The target is a CSD domain-containing protein, named for the cold shock domain, a small fold known for binding single-stranded nucleic acids. Its site is made mostly of loops, with a few strand and helix residues alongside, and the binder is a 119-residue nanobody.

Target sequence: MSTTTGTVKWFNDEKGFGFIAQENGGPDVFAHFRQITGDGFKTLTEGQRVEFTVTQGQKGPQAEDIRPL

Starting nanobody: QVQLVETGGGLVQPGGSLRLSCAASGFTIREHSIGWARQVPGKGLEWVSRIFSTGDAWYQDSVKGRFTISRDNAKSTVYLQMNSLKPEDTAVYYCAKSAQIGPGKSELWGQGTQVTVSS

In silico complex, binder last:
């Protein structure tokens, strides 16, 4: 799998998850706080540009190794 | 009216344990995430751990396996159990609530509690 880029569509900071809209098309991708790389508060902001790998989870596509750009 | 208050800090020898408490008043914590940050001497502020409203927890790498964050929604309190303490854990520890309200974010911080790990 190769990395792709997208823009955070929304992220619920209290629950620690949200969705990313892929820049090159395709379905929105689930984003969980455990997949956010680095040390920090483990949050994303609406409109934030990110790089990630798309994998197929039990409930659809999800992002892994989410790296804020 | 709303506030967070940290307690439980102190002086402890390396290898020791402390339990910090973060008591909320003026709001309930059930629907909120609460985190712990620390101000290490000679370094800036860094995040240590965060517990989400779902009960899920995050830990920075340097404390994984030694620190445990937990929440008691009935008491509106979040705890940080710190085991196997090291001198580099010496810091002022703050608990914080992050809330996304409108275009900006509002944060609520406690006043801090000193943890000193030294022989």
């Amino acid at each position: 799998m190769s990395t792709t880029t997208g823009t955070v569509k929304w992220f619920n900071d209290e629950k620690g998850f949200g969705f990313i809209a892929q820049e090159n098309g395709g379905p929105d991708v689930f984003a969980h706080f455990r997949q956010i790389t680095g040390d920090g508060f483990k949050t994303l902001t609406e409109g934030q540009r990110v790089e990630f790998t798309v994998t197929q989870g039990q409930k659809g596509p999800q992002a892994e190794d989410i790296r804020p750009l | 009216q709303v506030q967070l208050v940290e307690t439980g800090g102190g002086l402890v020898q390396p290898g020791g344990s402390l339990r910090l408490s973060c008591a909320a008043s003026g709001f309930t914590i059930r629907e909120h995430s609460i985190g712990w940050a620390r101000q290490v001497p000679g370094k800036g502020l860094e995040w240590v751990s965060r517990i989400f409203s779902t009960g899920d927890a995050w830990y920075q790498d340097s404390v994984k396996g030694r620190f445990t964050i937990s929440r008691d929604n009935a008491k509106s309190t979040v705890y940080l159990q710190m085991n196997s303490l090291k001198p580099e854990d010496t810091a002022v520890y703050y608990c914080a609530k992050s809330a996304q309200i409108g275009p900006g974010k509002s944060e609520l911080w406690g006043q801090g509690t000193q943890v000193t790990v030294s022989s």

Residues are numbered sequentially along each chain, not by an antibody scheme. The target's site comprises the charged loop residues D13, E14 and K15, the strand residues G16, F17 and H32, the helical F33 and R34, and a second loop of D39, G40, F41, K42 and T43. Every structure and every effect on binding described here is computed rather than measured.

Each design is made from the best one so far, called the incumbent. The starting nanobody cannot be placed reliably on the target, so what its residues touch is unknown.

The first design combines F52->W in CDR2 with S98->R in CDR3, enlarging an aromatic ring and adding a positive charge. Predicted affinity is essentially unchanged, and neither edit is kept. The binder's position remains uncertain, so no contacts can be assigned.

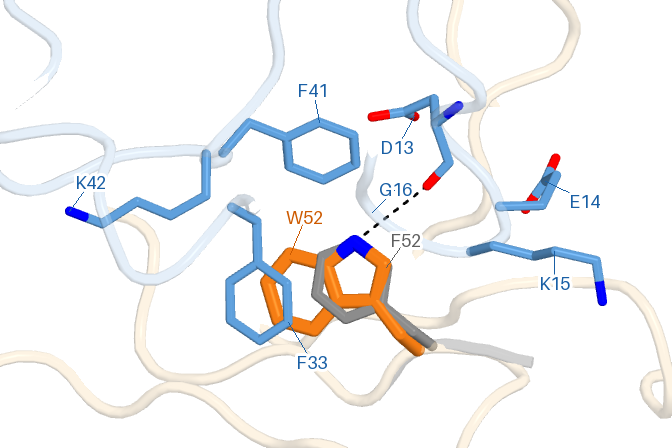
F52->W is shown near target D13, E14, F33 and K42, with the old side chain gray, the new one orange and the target's residues blue. These views use one predicted model apiece and draw its polar contacts as dashes; only those that persist from model to model count as bonds in the text.

The next design stays within CDR2, where R50->H trades a long cation for a mostly neutral ring and A57->V adds a branched side chain. It is expected to be a weaker binder. Losing a positive charge could matter at a partly acidic site, but there is no dependable structure to check this against.

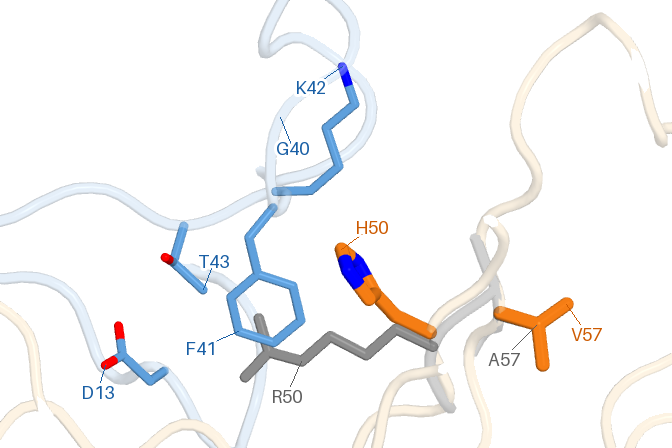
R50->H and A57->V are shown with target D13, G40, F41 and K42.

S33->Q lengthens a small polar residue in CDR1, while Q100->K puts a positive charge in CDR3. The pair comes out level with the incumbent in the prediction and is set aside. Neither new side chain has an identifiable partner.

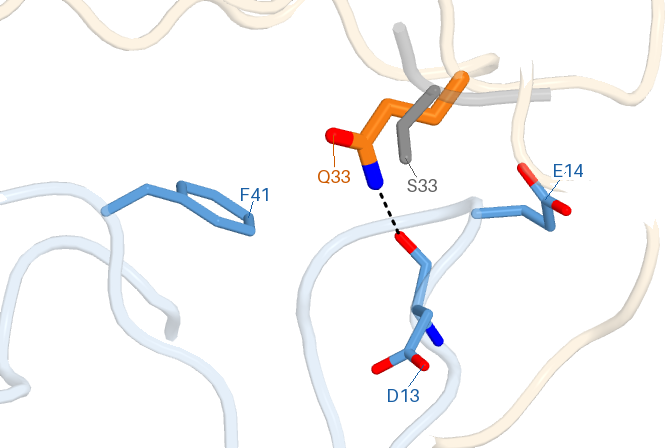
S33->Q appears beside target D13, E14 and F41.

F52->L and W58->A replace two CDR2 aromatics with smaller aliphatic residues. Predicted affinity decreases. Broad rings often supply much of an interface's buried surface, which may be what is missing, although the complex is too uncertain to show it.

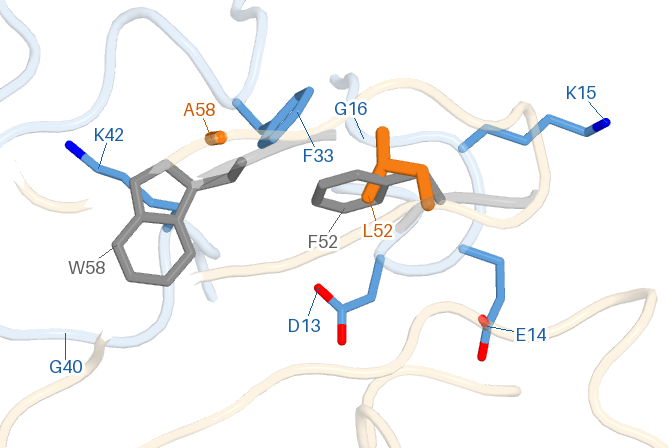
F52->L and W58->A are shown with target E14, F33, G40 and K42.

Another design joins R50->K, F52->H and D56->F in CDR2 to Q100->M in CDR3, rearranging polar and hydrophobic groups across both loops. It is predicted to bind more weakly. With no settled binding geometry, the loss cannot be traced to any one edit.

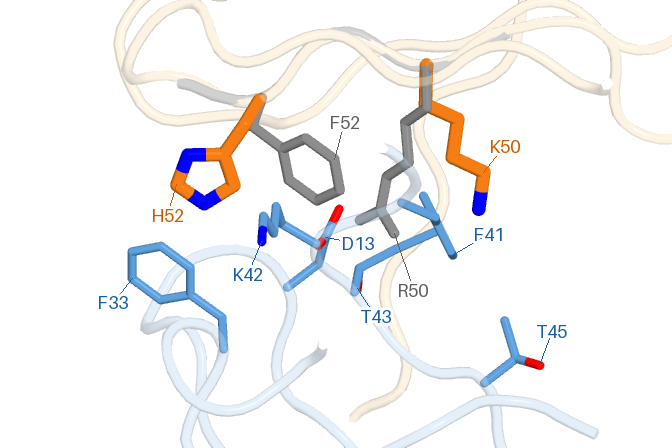
F52->H and R50->K are shown near target D13, F33, F41 and K42, with the old binder laid onto the new pose.

R50->K and A57->V return, now with F52->I and the CDR3 edit K105->R. The charges are preserved, while position 52 gives up its ring. This design comes out behind in the prediction, and again there are no trustworthy contacts to explain why.

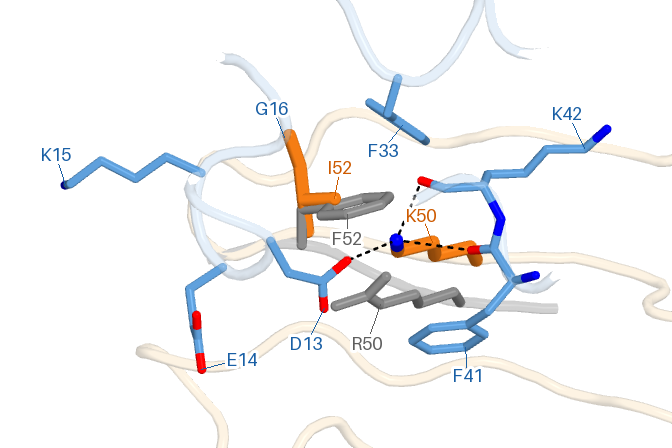
R50->K and F52->I appear with target D13, E14, F33 and F41.

R50->F exchanges a CDR2 cation for a hydrophobic ring, and W58->Y installs a smaller aromatic bearing a hydroxyl. Together they are predicted to diminish binding. The placement is still unresolved, and the starting nanobody remains the incumbent.

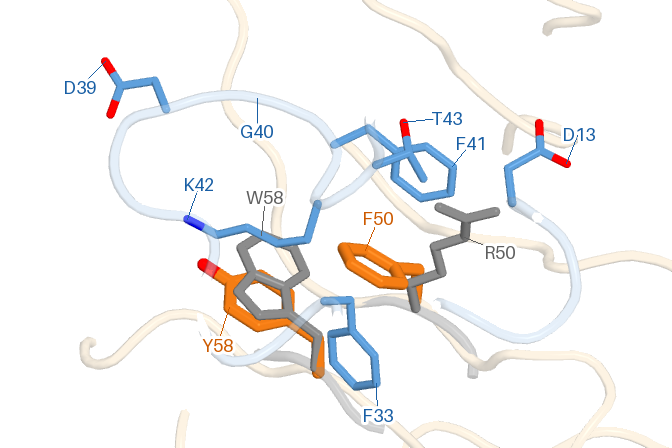
R50->F and W58->Y are shown with target D13, F33, D39 and F41.

In CDR3, S98->R adds a positive charge and E107->M replaces a negative one with a flexible hydrophobic chain. This design is expected to be a much stronger binder and becomes the incumbent, carrying both edits forward. The nanobody now has a well-defined position, in which R98 forms a salt bridge with target D13, and both R98 and M107 rest against target F41.

An acid next to an exposed ring plausibly suits arginine, which can pair with one and lie along the other, and methionine should cover that ring more comfortably than glutamate. S98->R made no difference alongside F52->W, which suggests that E107->M matters, either alone or in partnership with the arginine.

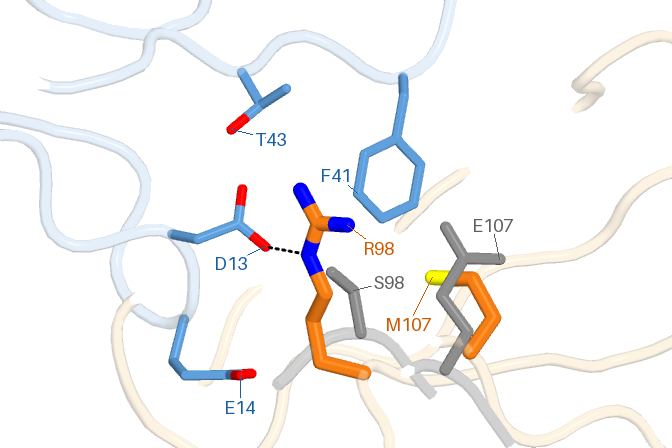
S98->R and E107->M are shown with target D13, E14, F41 and T43.

Next come S53->T and A99->Q. The binder's S53, in CDR2, hydrogen bonds to the backbone of target E14, whereas A99 in CDR3 has no lasting contact. Predicted affinity decreases. T53 keeps the bonds and adds packing against E14, and Q99 finds no steady partner. Nearby, binder Q100 gains a hydrogen bond to E14 while I101 stops touching it. CDR3 may have shifted, but these mixed changes do not clearly explain the loss.

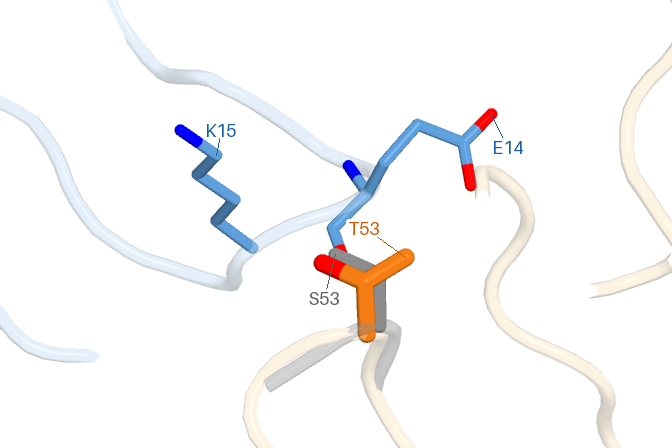
S53->T appears beside target E14 and K15.

S33->Y, W58->L, R98->E and I101->L involve all three CDRs. In the incumbent, S33 hydrogen bonds to target E14 and I101 leans on it, W58 covers target F33, D39, G40 and K42, and R98 pairs with target D13. The design is predicted to bind far more weakly and loses its defined position. Placing glutamate opposite D13 probably turns attraction into repulsion, though the other edits may share the blame.

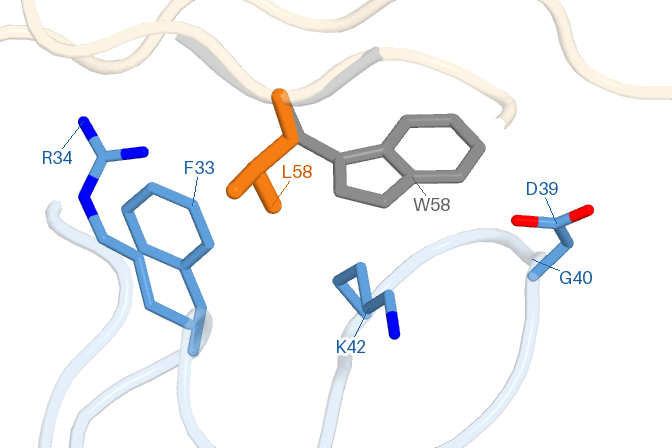
W58->L is shown near target F33, D39, G40 and K42, with the variant laid onto the earlier design's pose.

F52->Q and W58->Y alter two rings that both touch target F33. Binder F52 also lies across target E14, K15 and G16, while W58 reaches the second loop. The design comes out far behind in the prediction and cannot be placed with confidence. A flexible polar glutamine may be a poor substitute for a flat ring here, although its effect is not separated from the tyrosine's.

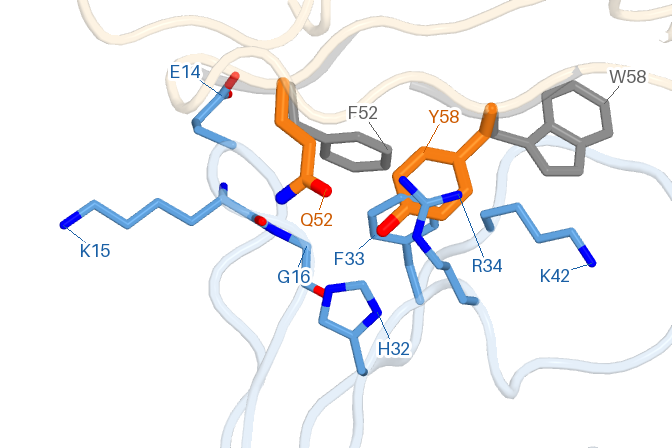
F52->Q and W58->Y are shown near target E14, K15, F33 and K42, with the variant laid onto the earlier design's pose.

The following design makes F52->Y, A57->L, R98->S and A99->Q. Besides the packing of F52 and the salt bridge of R98, this involves A57, whose backbone hydrogen bonds to target R34. Predicted affinity decreases sharply. L57 retains that bond and Q99 stays unengaged. Y52 loses contact with target E14, which the binder's own H32 picks up, and S98 offers target D13 only a hydrogen bond while leaving F41. Losing arginine's charge and reach is a likely contributor.

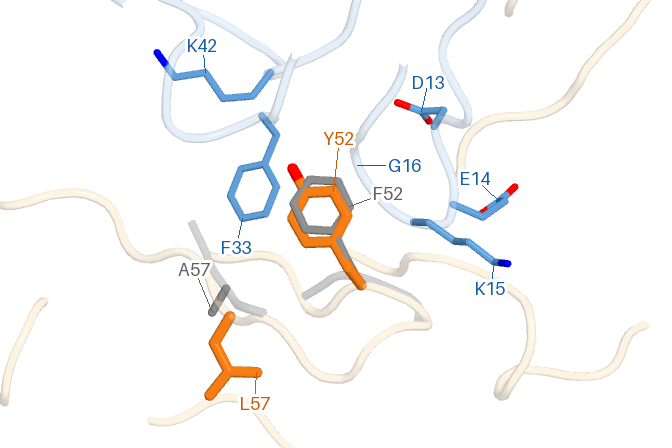
F52->Y and A57->L appear with target E14, K15, G16 and F33.

E31->H changes a CDR1 residue that only grazes target E14, and F52->R puts a cation in place of the ring lying on target E14, K15, G16 and F33. The result is expected to be a much weaker binder, and its placement becomes uncertain. Arginine may fit that surface poorly and be repelled by target K15, though the histidine could also play a part.

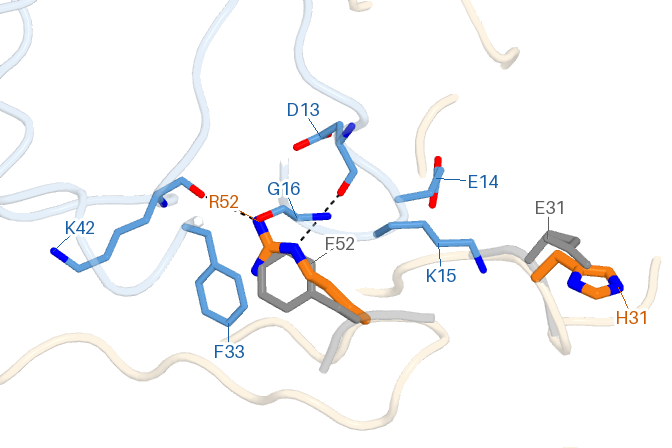
F52->R and E31->H are shown with target E14, K15, G16 and F33.

R50->K is now paired with F52->Y, which adds a hydroxyl to that same ring. Binder R50 forms a salt bridge with target D13, lies against F41 and hydrogen bonds to the backbones of both. The edits are predicted to diminish binding. Y52 keeps its packing and gains a bond to the backbone of target K42, while K50 keeps everything except the bond to the D13 backbone. Binder S33 and R98 also gain contacts with D13, so the contacts alone hardly explain the loss. Possibly lysine's single amine cannot tie the two target loops together as well as arginine's forked tip.

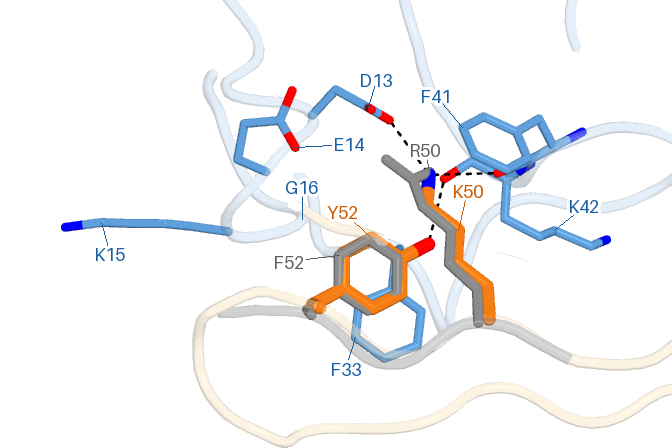
F52->Y and R50->K appear with target D13, F33, F41 and K42.

S33->D, S53->G, R98->S and M107->D replace two serines that hydrogen bond to target E14 and both CDR3 residues that cover target F41. The design is predicted to bind far more weakly, with no reliable geometry remaining. A reasonable inference is that it brings new acids toward target D13 and E14 just as it removes a counter-charge and hydrophobic cover.

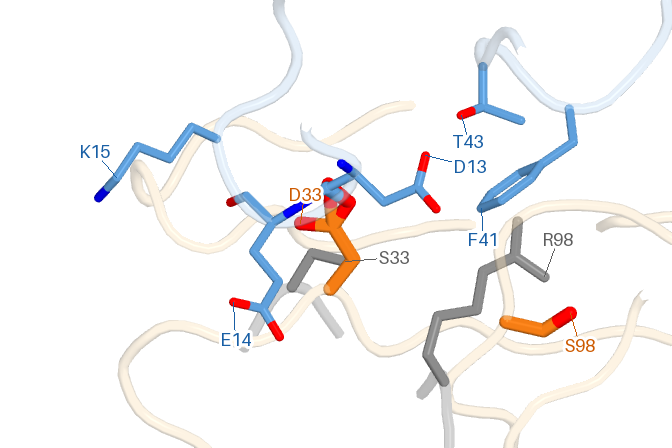
S33->D and R98->S are shown with target D13, E14, K15 and F41.

In the next design, S33->W puts a large ring where serine bonds to target E14, and A57->V enlarges the residue whose backbone meets target R34. It comes out behind in the prediction. Both backbone bonds survive, and W33 touches target D13, E14 and F41 and hydrogen bonds to D13. However, the serine's side-chain bond is gone, binder W47 leaves target G40, R50 loses the D13 backbone, and F52 leaves E14. The tryptophan seems to win its contacts by crowding its neighbors.

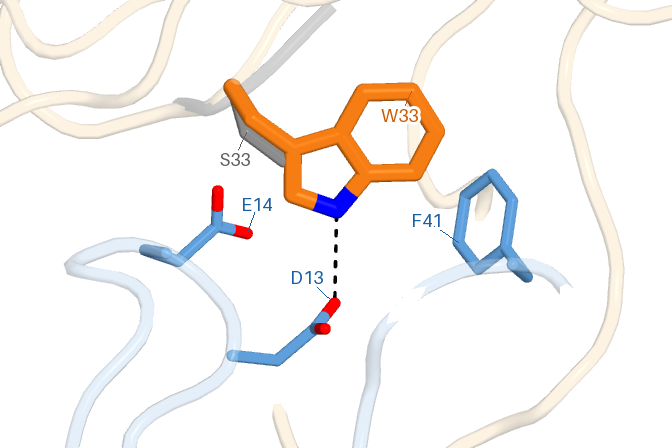
S33->W appears beside target D13, E14 and F41.

F52->Y and R98->S are then made without other edits, changing the ring on the target's first loop and the arginine spanning target D13 and F41. Predicted affinity decreases steeply. Y52 bonds to the backbone of target K42 but leaves E14, S98 scarcely reaches either former partner, and binder R50 loses its bond to the F41 backbone. Both designs combining these edits fare much worse than the incumbent, while the one with Y52 and R98 loses less, pointing to the arginine as the larger factor.

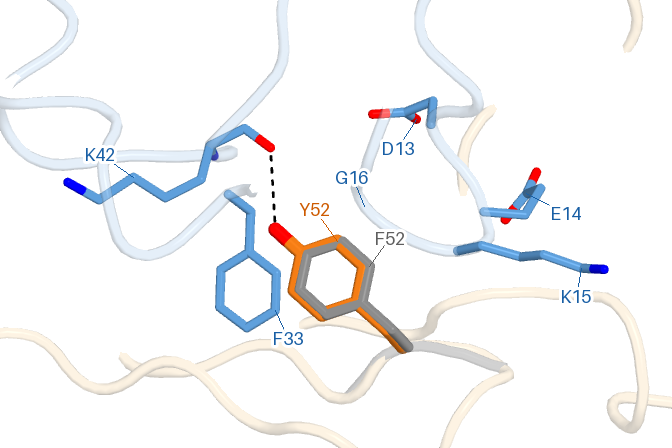
F52->Y is shown with target E14, K15, G16, F33 and K42.

F52->W broadens the ring on target E14, K15, G16 and F33, and D56->E lengthens a CDR2 acid that touches F33 and forms a salt bridge with target R34. The pair is predicted to boost binding, and both edits pass into the new incumbent. W52 retains the old packing, extends it to target K42 and hydrogen bonds to the backbone of D13. E56 stays on F33 but exchanges the salt bridge for a hydrogen bond to target H32.

Tryptophan offers a wide face and a hydrogen bond donor, a plausible match for exposed loop backbone, though it cannot take sole credit. The same edit brought no gain in the first design, which had E107 and D56, so its value may depend on the surrounding interface.

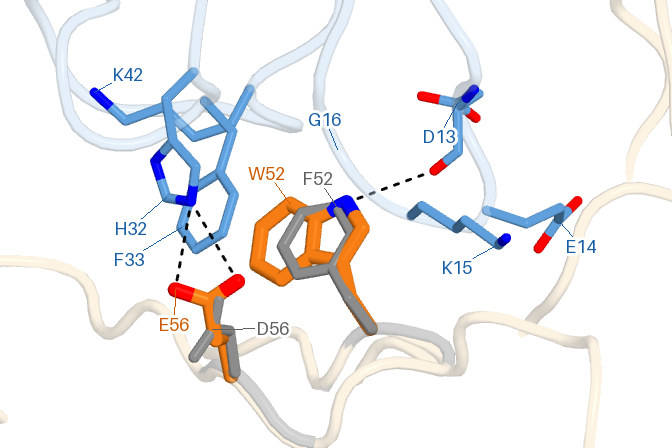
F52->W and D56->E appear with target D13, E14, H32, F33 and K42.

I29->L, S33->A, S53->T and W58->Y are modest changes across CDR1 and CDR2. In the incumbent, I29 has no persistent contact, S33 and S53 hold target E14, and W58 lies on target D39, G40 and K42. The design is predicted to bind more tightly and becomes the incumbent with all four edits.

L29 remains out of steady contact. A33 preserves the serine's packing and backbone bond to E14, neither of which needs a hydroxyl, and T53 adds packing there while keeping its bonds. Y58 touches target F33, D39 and K42 and hydrogen bonds to D39 and the G40 backbone, while binder E56 gains a salt bridge with R34. Tyrosine's hydroxyl plausibly suits this polar loop. Still, both S53->T and W58->Y appeared in losing designs with other partners, so the gain belongs to the combination.

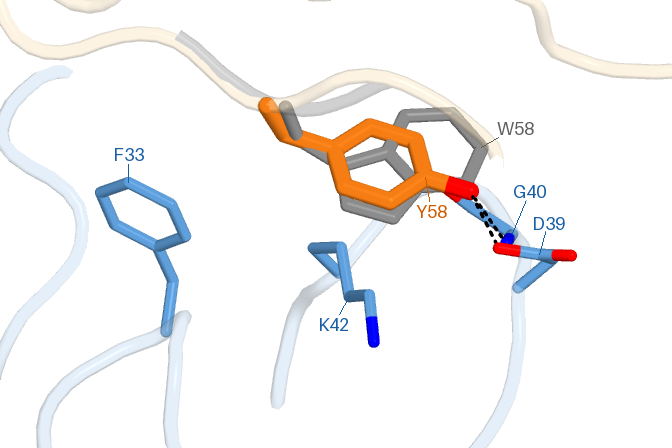
W58->Y is shown with target F33, D39, G40 and K42.

This incumbent is the best design overall and is expected to be a much stronger binder than the start. It carries I29->L, S33->A, F52->W, S53->T, D56->E, W58->Y, S98->R and E107->M, and its interface is modelled with confidence.

Final nanobody: QVQLVETGGGLVQPGGSLRLSCAASGFTLREHAIGWARQVPGKGLEWVSRIWTTGEAYYQDSVKGRFTISRDNAKSTVYLQMNSLKPEDTAVYYCAKRAQIGPGKSMLWGQGTQVTVSS

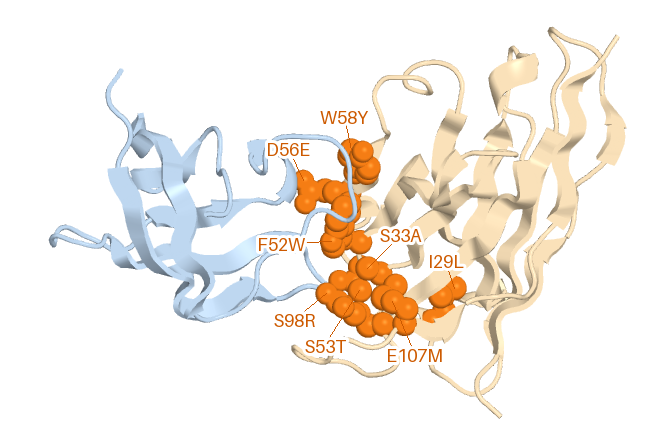
The whole final complex is shown with the target pale blue, the binder pale orange and the side chains that differ from the start as orange spheres.

The predictions favor a binder that meets target D13 with positive charge and covers the neighboring F41. Arginines at binder positions 50 and 98 do both, with hydrophobic support from M107 and framework W47. Around target E14, they favor a small residue at binder position 33 and serine or threonine at 53, which maintain backbone hydrogen bonds. The rest of CDR2 does best with tryptophan at 52 across the first loop and target F33, an acid at 56 facing target H32 and R34, and an aromatic at 58 against the second loop, with tyrosine in the best combination.

The predictions disfavor designs that put acids at binder positions 33, 98 or 107, replace either arginine, or strip the rings from 52 and 58. Since edits always came in groups, these are patterns rather than isolated effects. Bulky rings at binder position 33 also look best avoided, because new contacts there can come at the expense of those already holding the interface together.